Residue changes in an antibody Fv designed against ThiS

The target is the thiamine biosynthesis protein ThiS from Filimonas, a small sulfur carrier.

Target sequence: MQVQINHQSFSLPEGQPASVTQLLQQAGFTGQTGIALAVNNKVVPRHLWPFHLLQQGDSITLISATQGG

Starting Fv: VH: EVQLVESGAEVKKPGASVKVSCKASGYTFTDYVIHWVRQAPGQRLEWMGWIYPENGNTKYSQKFQDRVTITRDTSASTAYMELSSLRSEDTAIYYCAREDYDDSYDDPFDIEGMLAYWGQGTLVTVSS VL: QSALTQPASVSGSPGQSITISCTGTSSDFGGGYYISWFQQHPGKAPKLMLYDVSNRPSGVSSRFSGSKSGNTASLTISGLQAEDEADYYCSSLDINAIYVFGGGTKLTVL

Backbone model:
Amino acid sequence: MQVQINHQSFSLPEGQPASVTQLLQQAGFTGQTGIALAVNNKVVPRHLWPFHLLQQGDSITLISATQGG
Amino acid sequence: EVQLVESGAEVKKPGASVKVSCKASGYTFTDYVIHWVRQAPGQRLEWMGWIYPENGNTKYSQKFQDRVTITRDTSASTAYMELSSLRSEDTAIYYCAREDYDDSYDDPFDIEGMLAYWGQGTLVTVSS
Amino acid sequence: QSALTQPASVSGSPGQSITISCTGTSSDFGGGYYISWFQQHPGKAPKLMLYDVSNRPSGVSSRFSGSKSGNTASLTISGLQAEDEADYYCSSLDINAIYVFGGGTKLTVL
Repeated sequence: MQVQINHQSFSLPEGQPASVTQLLQQAGFTGQTGIALAVNNKVVPRHLWPFHLLQQGDSITLISATQGG
Repeated sequence: EVQLVESGAEVKKPGASVKVSCKASGYTFTDYVIHWVRQAPGQRLEWMGWIYPENGNTKYSQKFQDRVTITRDTSASTAYMELSSLRSEDTAIYYCAREDYDDSYDDPFDIEGMLAYWGQGTLVTVSS
Repeated sequence: QSALTQPASVSGSPGQSITISCTGTSSDFGGGYYISWFQQHPGKAPKLMLYDVSNRPSGVSSRFSGSKSGNTASLTISGLQAEDEADYYCSSLDINAIYVFGGGTKLTVL
């Protein structure tokens, strides 16, 4: 399955639906705080990331929420 | 105040289906996951599945995946659990429960599983 | 895995401390997976007592505490009271968003 993260292609394993949480794990965002995220221009709150299942061609926007904080 | 109110008790015959409703109030329905959990008399709690009401995404327990369907009606702030091909061992209390979260956590891998709000339970009796 | 392992029953006397264990696999407990604990009195829905191993929701007595070591989580009830007599369940939500309950433990207060 192919998705985009900030306009860059990212491949996910076939055969099972992947959540936003699983995408972030595979993309190496471990330990990063203050992340805001949208899927197809709709914000997904952090507590819903494990339950938001991604689809082929989804566009993910990652934003650091703690600029200058 | 967060409330989950389930539909009334049901009596069914083997082979039938049952659909239990869970009406949510006191919060934005689409912002929280609803789980379905059952408990046969004298038995343990069994997780059946969840629904993310905003987009209708679901996951089901492997035990129930062939017979359970979880849906929602966002305009009615209501989740539904339908169990088909009922057997006598499906006699149980069926609960809906809502996820909650602790906003002091900012780690993307902090998976809480925090079932803080429960419906009153719906007794489904399947007579053999 | 399909269930977490708990002892079938535990007992204690008023004023004592008791501990209920919950054992899973490394896949149940590794990688940020967190344990919740529920108390259930007869005829009632379960009540969340602890989440994320050791955190108490508002309104839960500080007599209830939790810990985890390896693949075993523990619920400790100090100053045991008659009202603590209930069934207790642990649970986990894994990274695949699969939820599982333990088999439950009946606590008897003697």

The site comprises helical residues within Thr21 to Gln25 and Arg46 to Phe51, the segment from Phe29 to Ile35, and loop residues Lys42, His52 and Leu53. Binder residues carry the prefix H: (heavy chain) or L: (light chain), and target residues carry none. Numbering is sequential along each chain, not by an antibody scheme.

All structures and binding outcomes here are computed, and none comes from an experiment. Each mutant is made from and compared with the reference, the best design so far, initially the starting Fv.

(1) H:p.Tyr101Gln/p.Asp102Glu alters CDR-H3, where H:Tyr101 rests against His47 and H:Asp102 grazes Arg46. The predicted verdict is detrimental. The mutant has no reliable binding pose. Losing an aromatic ring beside His47 is a plausible cause, but the longer acid may also contribute.

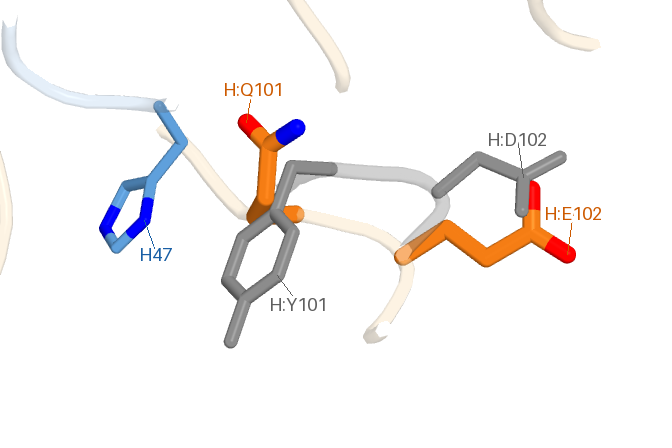
H:p.Tyr101Gln/p.Asp102Glu near His47, with old side chains in gray, new ones in orange and target residues in blue. In every panel, a dashed line is a polar contact in that particular model; the text follows the consensus of the predictions, so the two can differ.

(2) L:p.Leu93Asp/p.Ala97Gly replaces two CDR-L3 residues that both lie against Phe51. Taken together, the changes appear to disfavor binding in the model. No dependable pose emerges. One change puts a charge beside the phenyl ring and the other removes a methyl group, so either could spoil its nonpolar surroundings.

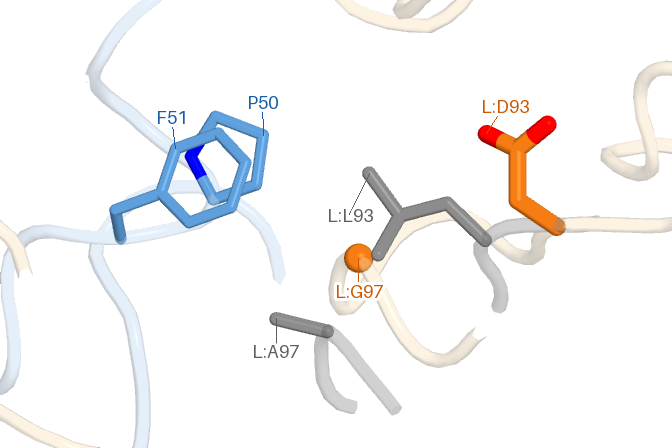
L:p.Leu93Asp/p.Ala97Gly with Pro50 and Phe51.

(3) H:p.Asp106Leu/p.Asp107Val makes two CDR-H3 acids hydrophobic. H:Asp106 contacts Thr33 and hydrogen-bonds to the Gly34 backbone, while H:Asp107 brushes Arg46. The pair is expected to lower affinity for the target. The mutant cannot be placed with confidence. Leucine cannot accept the hydrogen bond, and the loop loses negative charge near Arg46, either of which may matter.

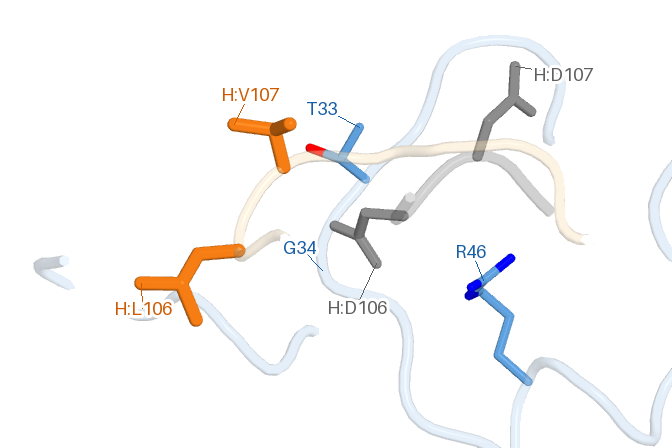
H:p.Asp106Leu/p.Asp107Val overlaid on the reference pose, with Thr33, Gly34 and Arg46.

(4) H:p.Asp110Gly removes a CDR-H3 side chain at a position only marginally in contact with Arg46. The computed consequence for complex formation is no appreciable difference, and the reference stays. Glycine keeps the faint contact, although L:Leu93 no longer meets Phe51. This carboxylate seems to contribute little.

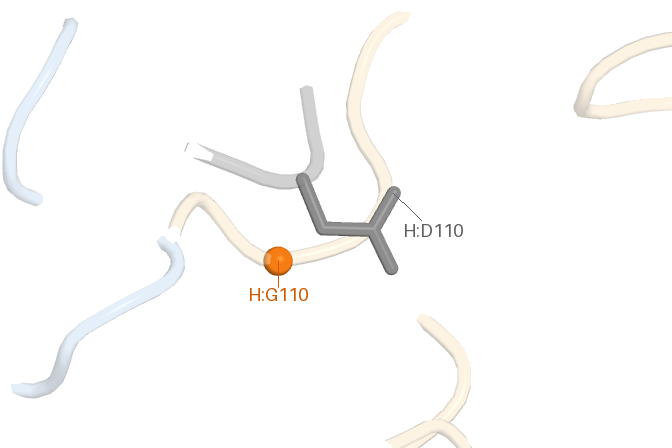
H:p.Asp110Gly, with the old binder overlaid on the new pose and no target residue near enough to draw.

(5) H:p.Tyr52Trp enlarges a CDR-H2 ring that sits against Leu48, Phe51 and His52. With this change, predicted affinity falls sharply. No convincing pose is found. Tyrosine probably fits closely among these three neighbors, leaving too little room for an indole.

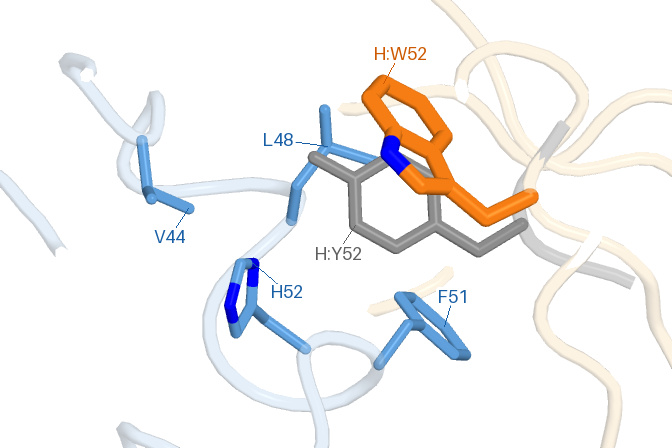
H:p.Tyr52Trp overlaid on the reference pose, with Val44, Leu48, Phe51 and His52.

(6) H:p.Tyr105Ser shrinks a CDR-H3 residue that forms a backbone hydrogen bond with Arg46. The predicted verdict is beneficial, and this mutant becomes the reference. Serine preserves the bond, and H:Pro108 gains contact with Gly31. The ring is evidently unnecessary for that bond, and a small polar side chain may let the loop settle more comfortably.

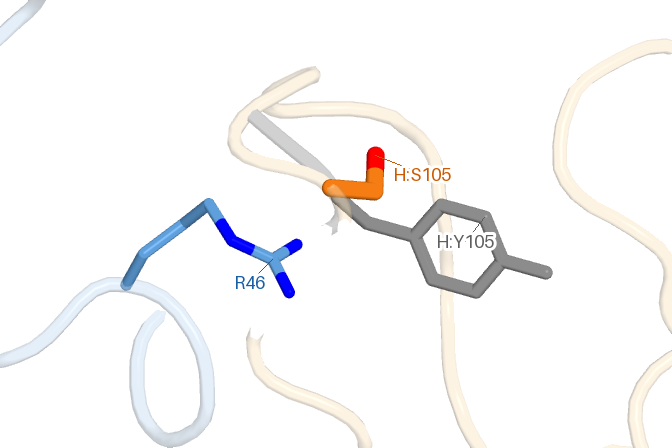
H:p.Tyr105Ser beside Arg46.

(7) H:p.Asn55Leu/L:p.Gly31Asp combines changes in CDR-H2 and CDR-L1. H:Asn55 only skims His52, and L:Gly31 has no persistent target contact. Taken together, the changes appear to disfavor binding strongly in the model. The mutant lacks a reliable pose. The old contacts do not explain so large an effect, and this mutant cannot separate the two changes.

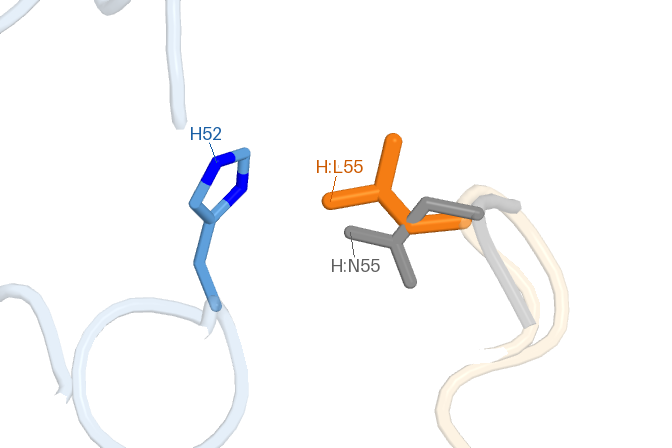
H:p.Asn55Leu overlaid on the reference pose, with His52.

(8) H:p.Val33Met lengthens a CDR-H1 side chain that abuts Phe51. The change is expected to lower affinity substantially. No trustworthy complex is obtained. Methionine is also nonpolar, so shape is the likelier problem: the space beside Phe51 seems to suit a short, branched residue.

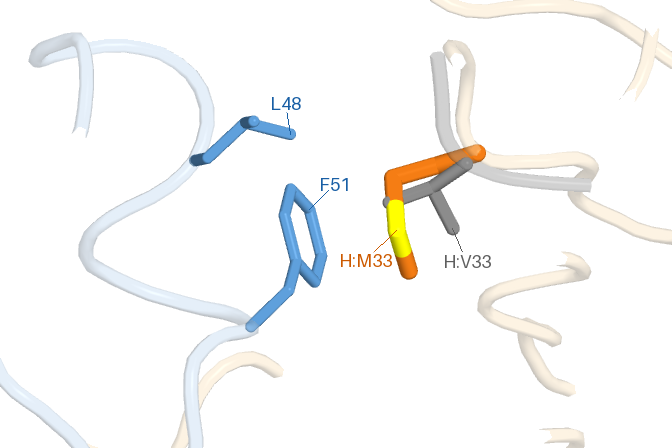
H:p.Val33Met with Leu48 and Phe51.

(9) H:p.Asp106Tyr puts an aromatic ring in place of the acid that engages Thr33 and the Gly34 backbone. The computed consequence for complex formation is a loss. Tyrosine gives up both contacts and makes a backbone hydrogen bond with Arg46 instead. Also gone are the H:Ser105 bond to Arg46, the H:Pro108 contact with Gly31 and a salt bridge between H:Glu112 and Arg46. These wider losses suggest that the aspartate helps position the whole loop.

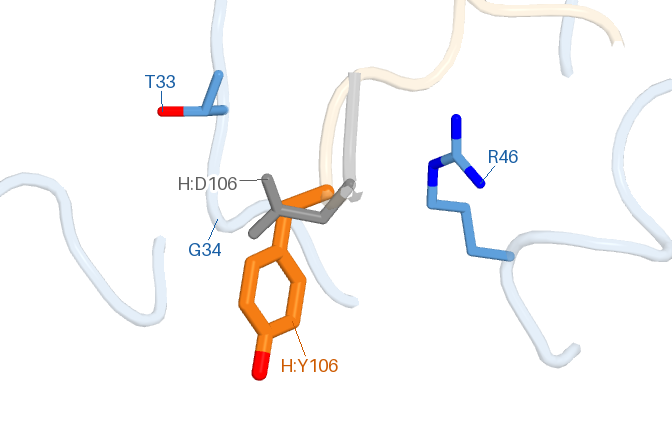
H:p.Asp106Tyr with Thr33, Gly34 and Arg46.

(10) H:p.Asn55Leu/p.Glu99Arg replaces the asparagine at the fringe of His52 and reverses the charge of a CDR-H3 residue lying against Phe51. With these changes, predicted affinity rises, and both are carried into the new reference. H:Leu55 now packs against His52, while H:Arg99 keeps the Phe51 contact and adds a hydrogen bond to the His47 backbone. Contacts of H:Pro108 with Gly31 and L:Ile95 with Gln25 lapse. Either the added nonpolar surface or the new residue at H:99 could account for the gain. Because leucine is accommodated here, L:p.Gly31Asp becomes the likelier cause of the loss in mutant 7.

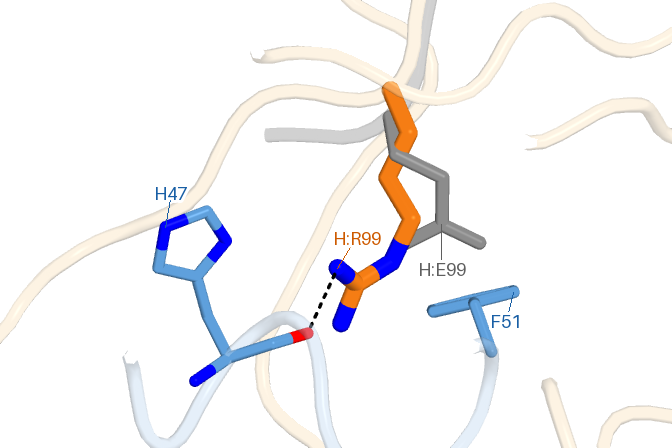
H:p.Glu99Arg with His47 and Phe51.

(11) H:p.Val33Glu/p.Asp106Gln exchanges the valine beside Phe51 for an acid, and the aspartate at Thr33 and Gly34 for a longer amide. The predicted verdict is strongly detrimental. H:Glu33 still reaches Phe51, but H:Gln106 loses the Gly34 bond and only grazes Thr33 and Arg46. The H:Glu112 salt bridge also disappears. A charge against the phenyl ring and a lost loop anchor are both plausible costs, and their shares are unknown.

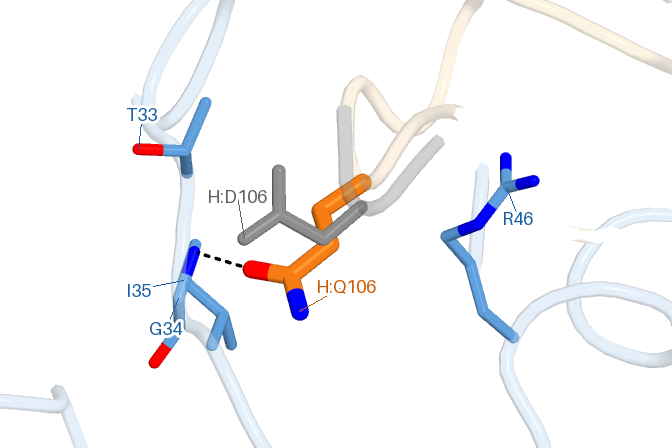
H:p.Asp106Gln with Thr33, Gly34, Ile35 and Arg46.

(12) H:p.Phe109Arg replaces a CDR-H3 ring nestled among Thr21, Leu24, Gln25, Phe29 and Thr30. Taken on its own, the change appears to disfavor binding in the model. Arginine retains only the Thr30 contact. A flexible, charged side chain is probably a poor filler for a patch built around Leu24 and Phe29.

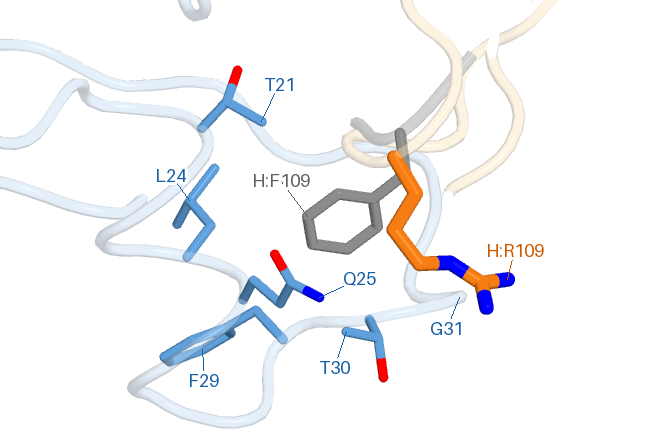
H:p.Phe109Arg with Thr21, Leu24, Gln25, Phe29, Thr30 and Gly31.

(13) H:p.Asn57Met alters a CDR-H2 residue that, in the current reference, hydrogen-bonds to the Phe51 backbone and touches Leu53. The change is expected to leave affinity about intact and is not carried forward. Methionine loses the bond but packs against both His52 and Leu53. Elsewhere, L:Ile95 regains Gln25, while the H:Glu112 salt bridge and an L:Ala97 contact with Pro50 are lost. The added packing may roughly offset the losses.

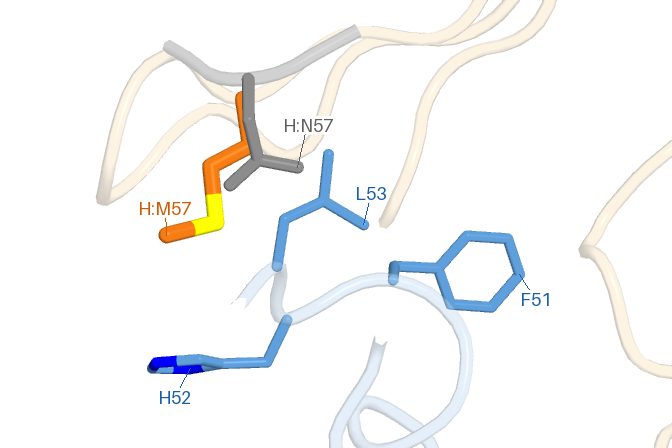
H:p.Asn57Met with Phe51, His52 and Leu53.

(14) H:p.Asn57Asp/p.Ser105Ile charges the same asparagine, which meets Phe51 and Leu53, and enlarges the serine that bonds with Arg46. The computed consequence for complex formation is a loss. H:Asp57 stays against Leu53 and shifts its hydrogen bond from the Phe51 backbone to that of Leu53. H:Ile105 keeps the backbone bond and also packs against Arg46, and L:Ile95 regains Gln25. These contacts do not explain the decline. Charge beside Leu53 or renewed bulk at H:105 could be responsible.

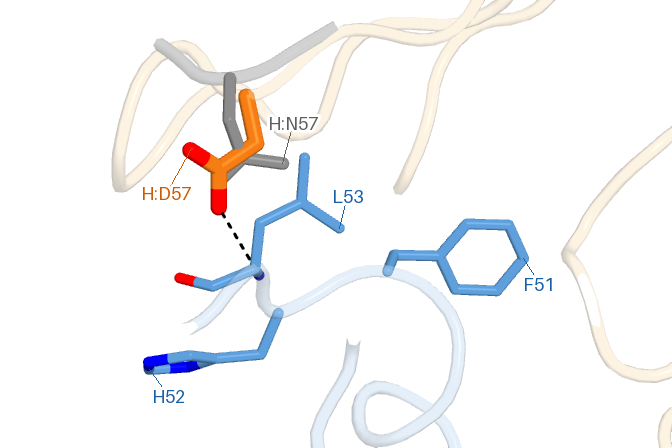
H:p.Asn57Asp with Phe51, His52 and Leu53.

(15) H:p.Arg99Met substitutes an uncharged chain for the arginine that touches Phe51 and bonds to the His47 backbone. With this change, predicted affinity holds steady, and the reference keeps arginine. Methionine maintains the Phe51 contact without the hydrogen bond, and L:Asn96 loses its bond to Gln22. The arginine's bond therefore seems dispensable, and the gain in mutant 10 may owe more to H:Leu55 or to removal of the glutamate.

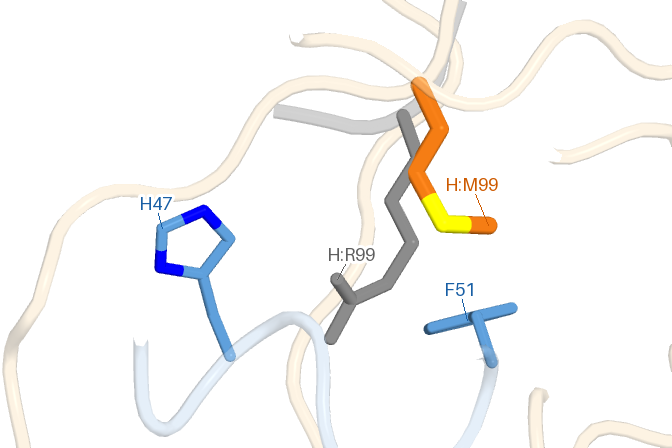
H:p.Arg99Met with His47 and Phe51.

The best design overall is mutant 10, which carries H:p.Asn55Leu/p.Glu99Arg/p.Tyr105Ser. It is predicted to bind far better than the starting Fv, although confidence in its modelled interface is only moderate.

Final Fv: VH: EVQLVESGAEVKKPGASVKVSCKASGYTFTDYVIHWVRQAPGQRLEWMGWIYPELGNTKYSQKFQDRVTITRDTSASTAYMELSSLRSEDTAIYYCARRDYDDSSDDPFDIEGMLAYWGQGTLVTVSS VL: QSALTQPASVSGSPGQSITISCTGTSSDFGGGYYISWFQQHPGKAPKLMLYDVSNRPSGVSSRFSGSKSGNTASLTISGLQAEDEADYYCSSLDINAIYVFGGGTKLTVL

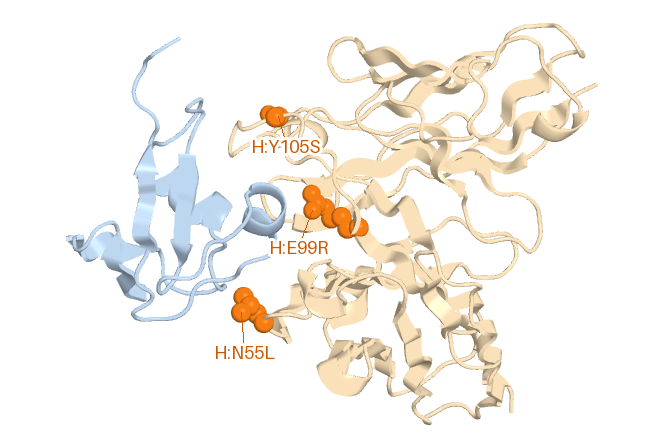
The final complex, with the target in pale blue, the binder in pale orange and side chains that differ from the start as orange spheres.

The predictions favor a close-fitting, largely nonpolar enclosure for target Phe51, formed by H:Val33, H:Trp50, H:Tyr52, L:Leu93 and L:Ala97, with a long side chain such as arginine or methionine at H:99. At its edge, the favored design has H:Leu55 against His52, asparagine at H:57 (methionine does about as well), and H:Glu54 paired with Lys42.

In CDR-H3, the predictions favor phenylalanine at H:109 for the Leu24 and Phe29 patch, aspartate at H:106 for the Gly34 backbone, and a small serine at H:105. Arg46 is held by backbone hydrogen bonds and by H:Glu112, and H:Tyr101 covers His47. They disfavor larger side chains at H:33 and H:52, arginine at H:109, and every replacement of H:Asp106 tried. Less certainly, since the evidence comes from paired changes, they also disfavor new acids beside Phe51 or at L:31.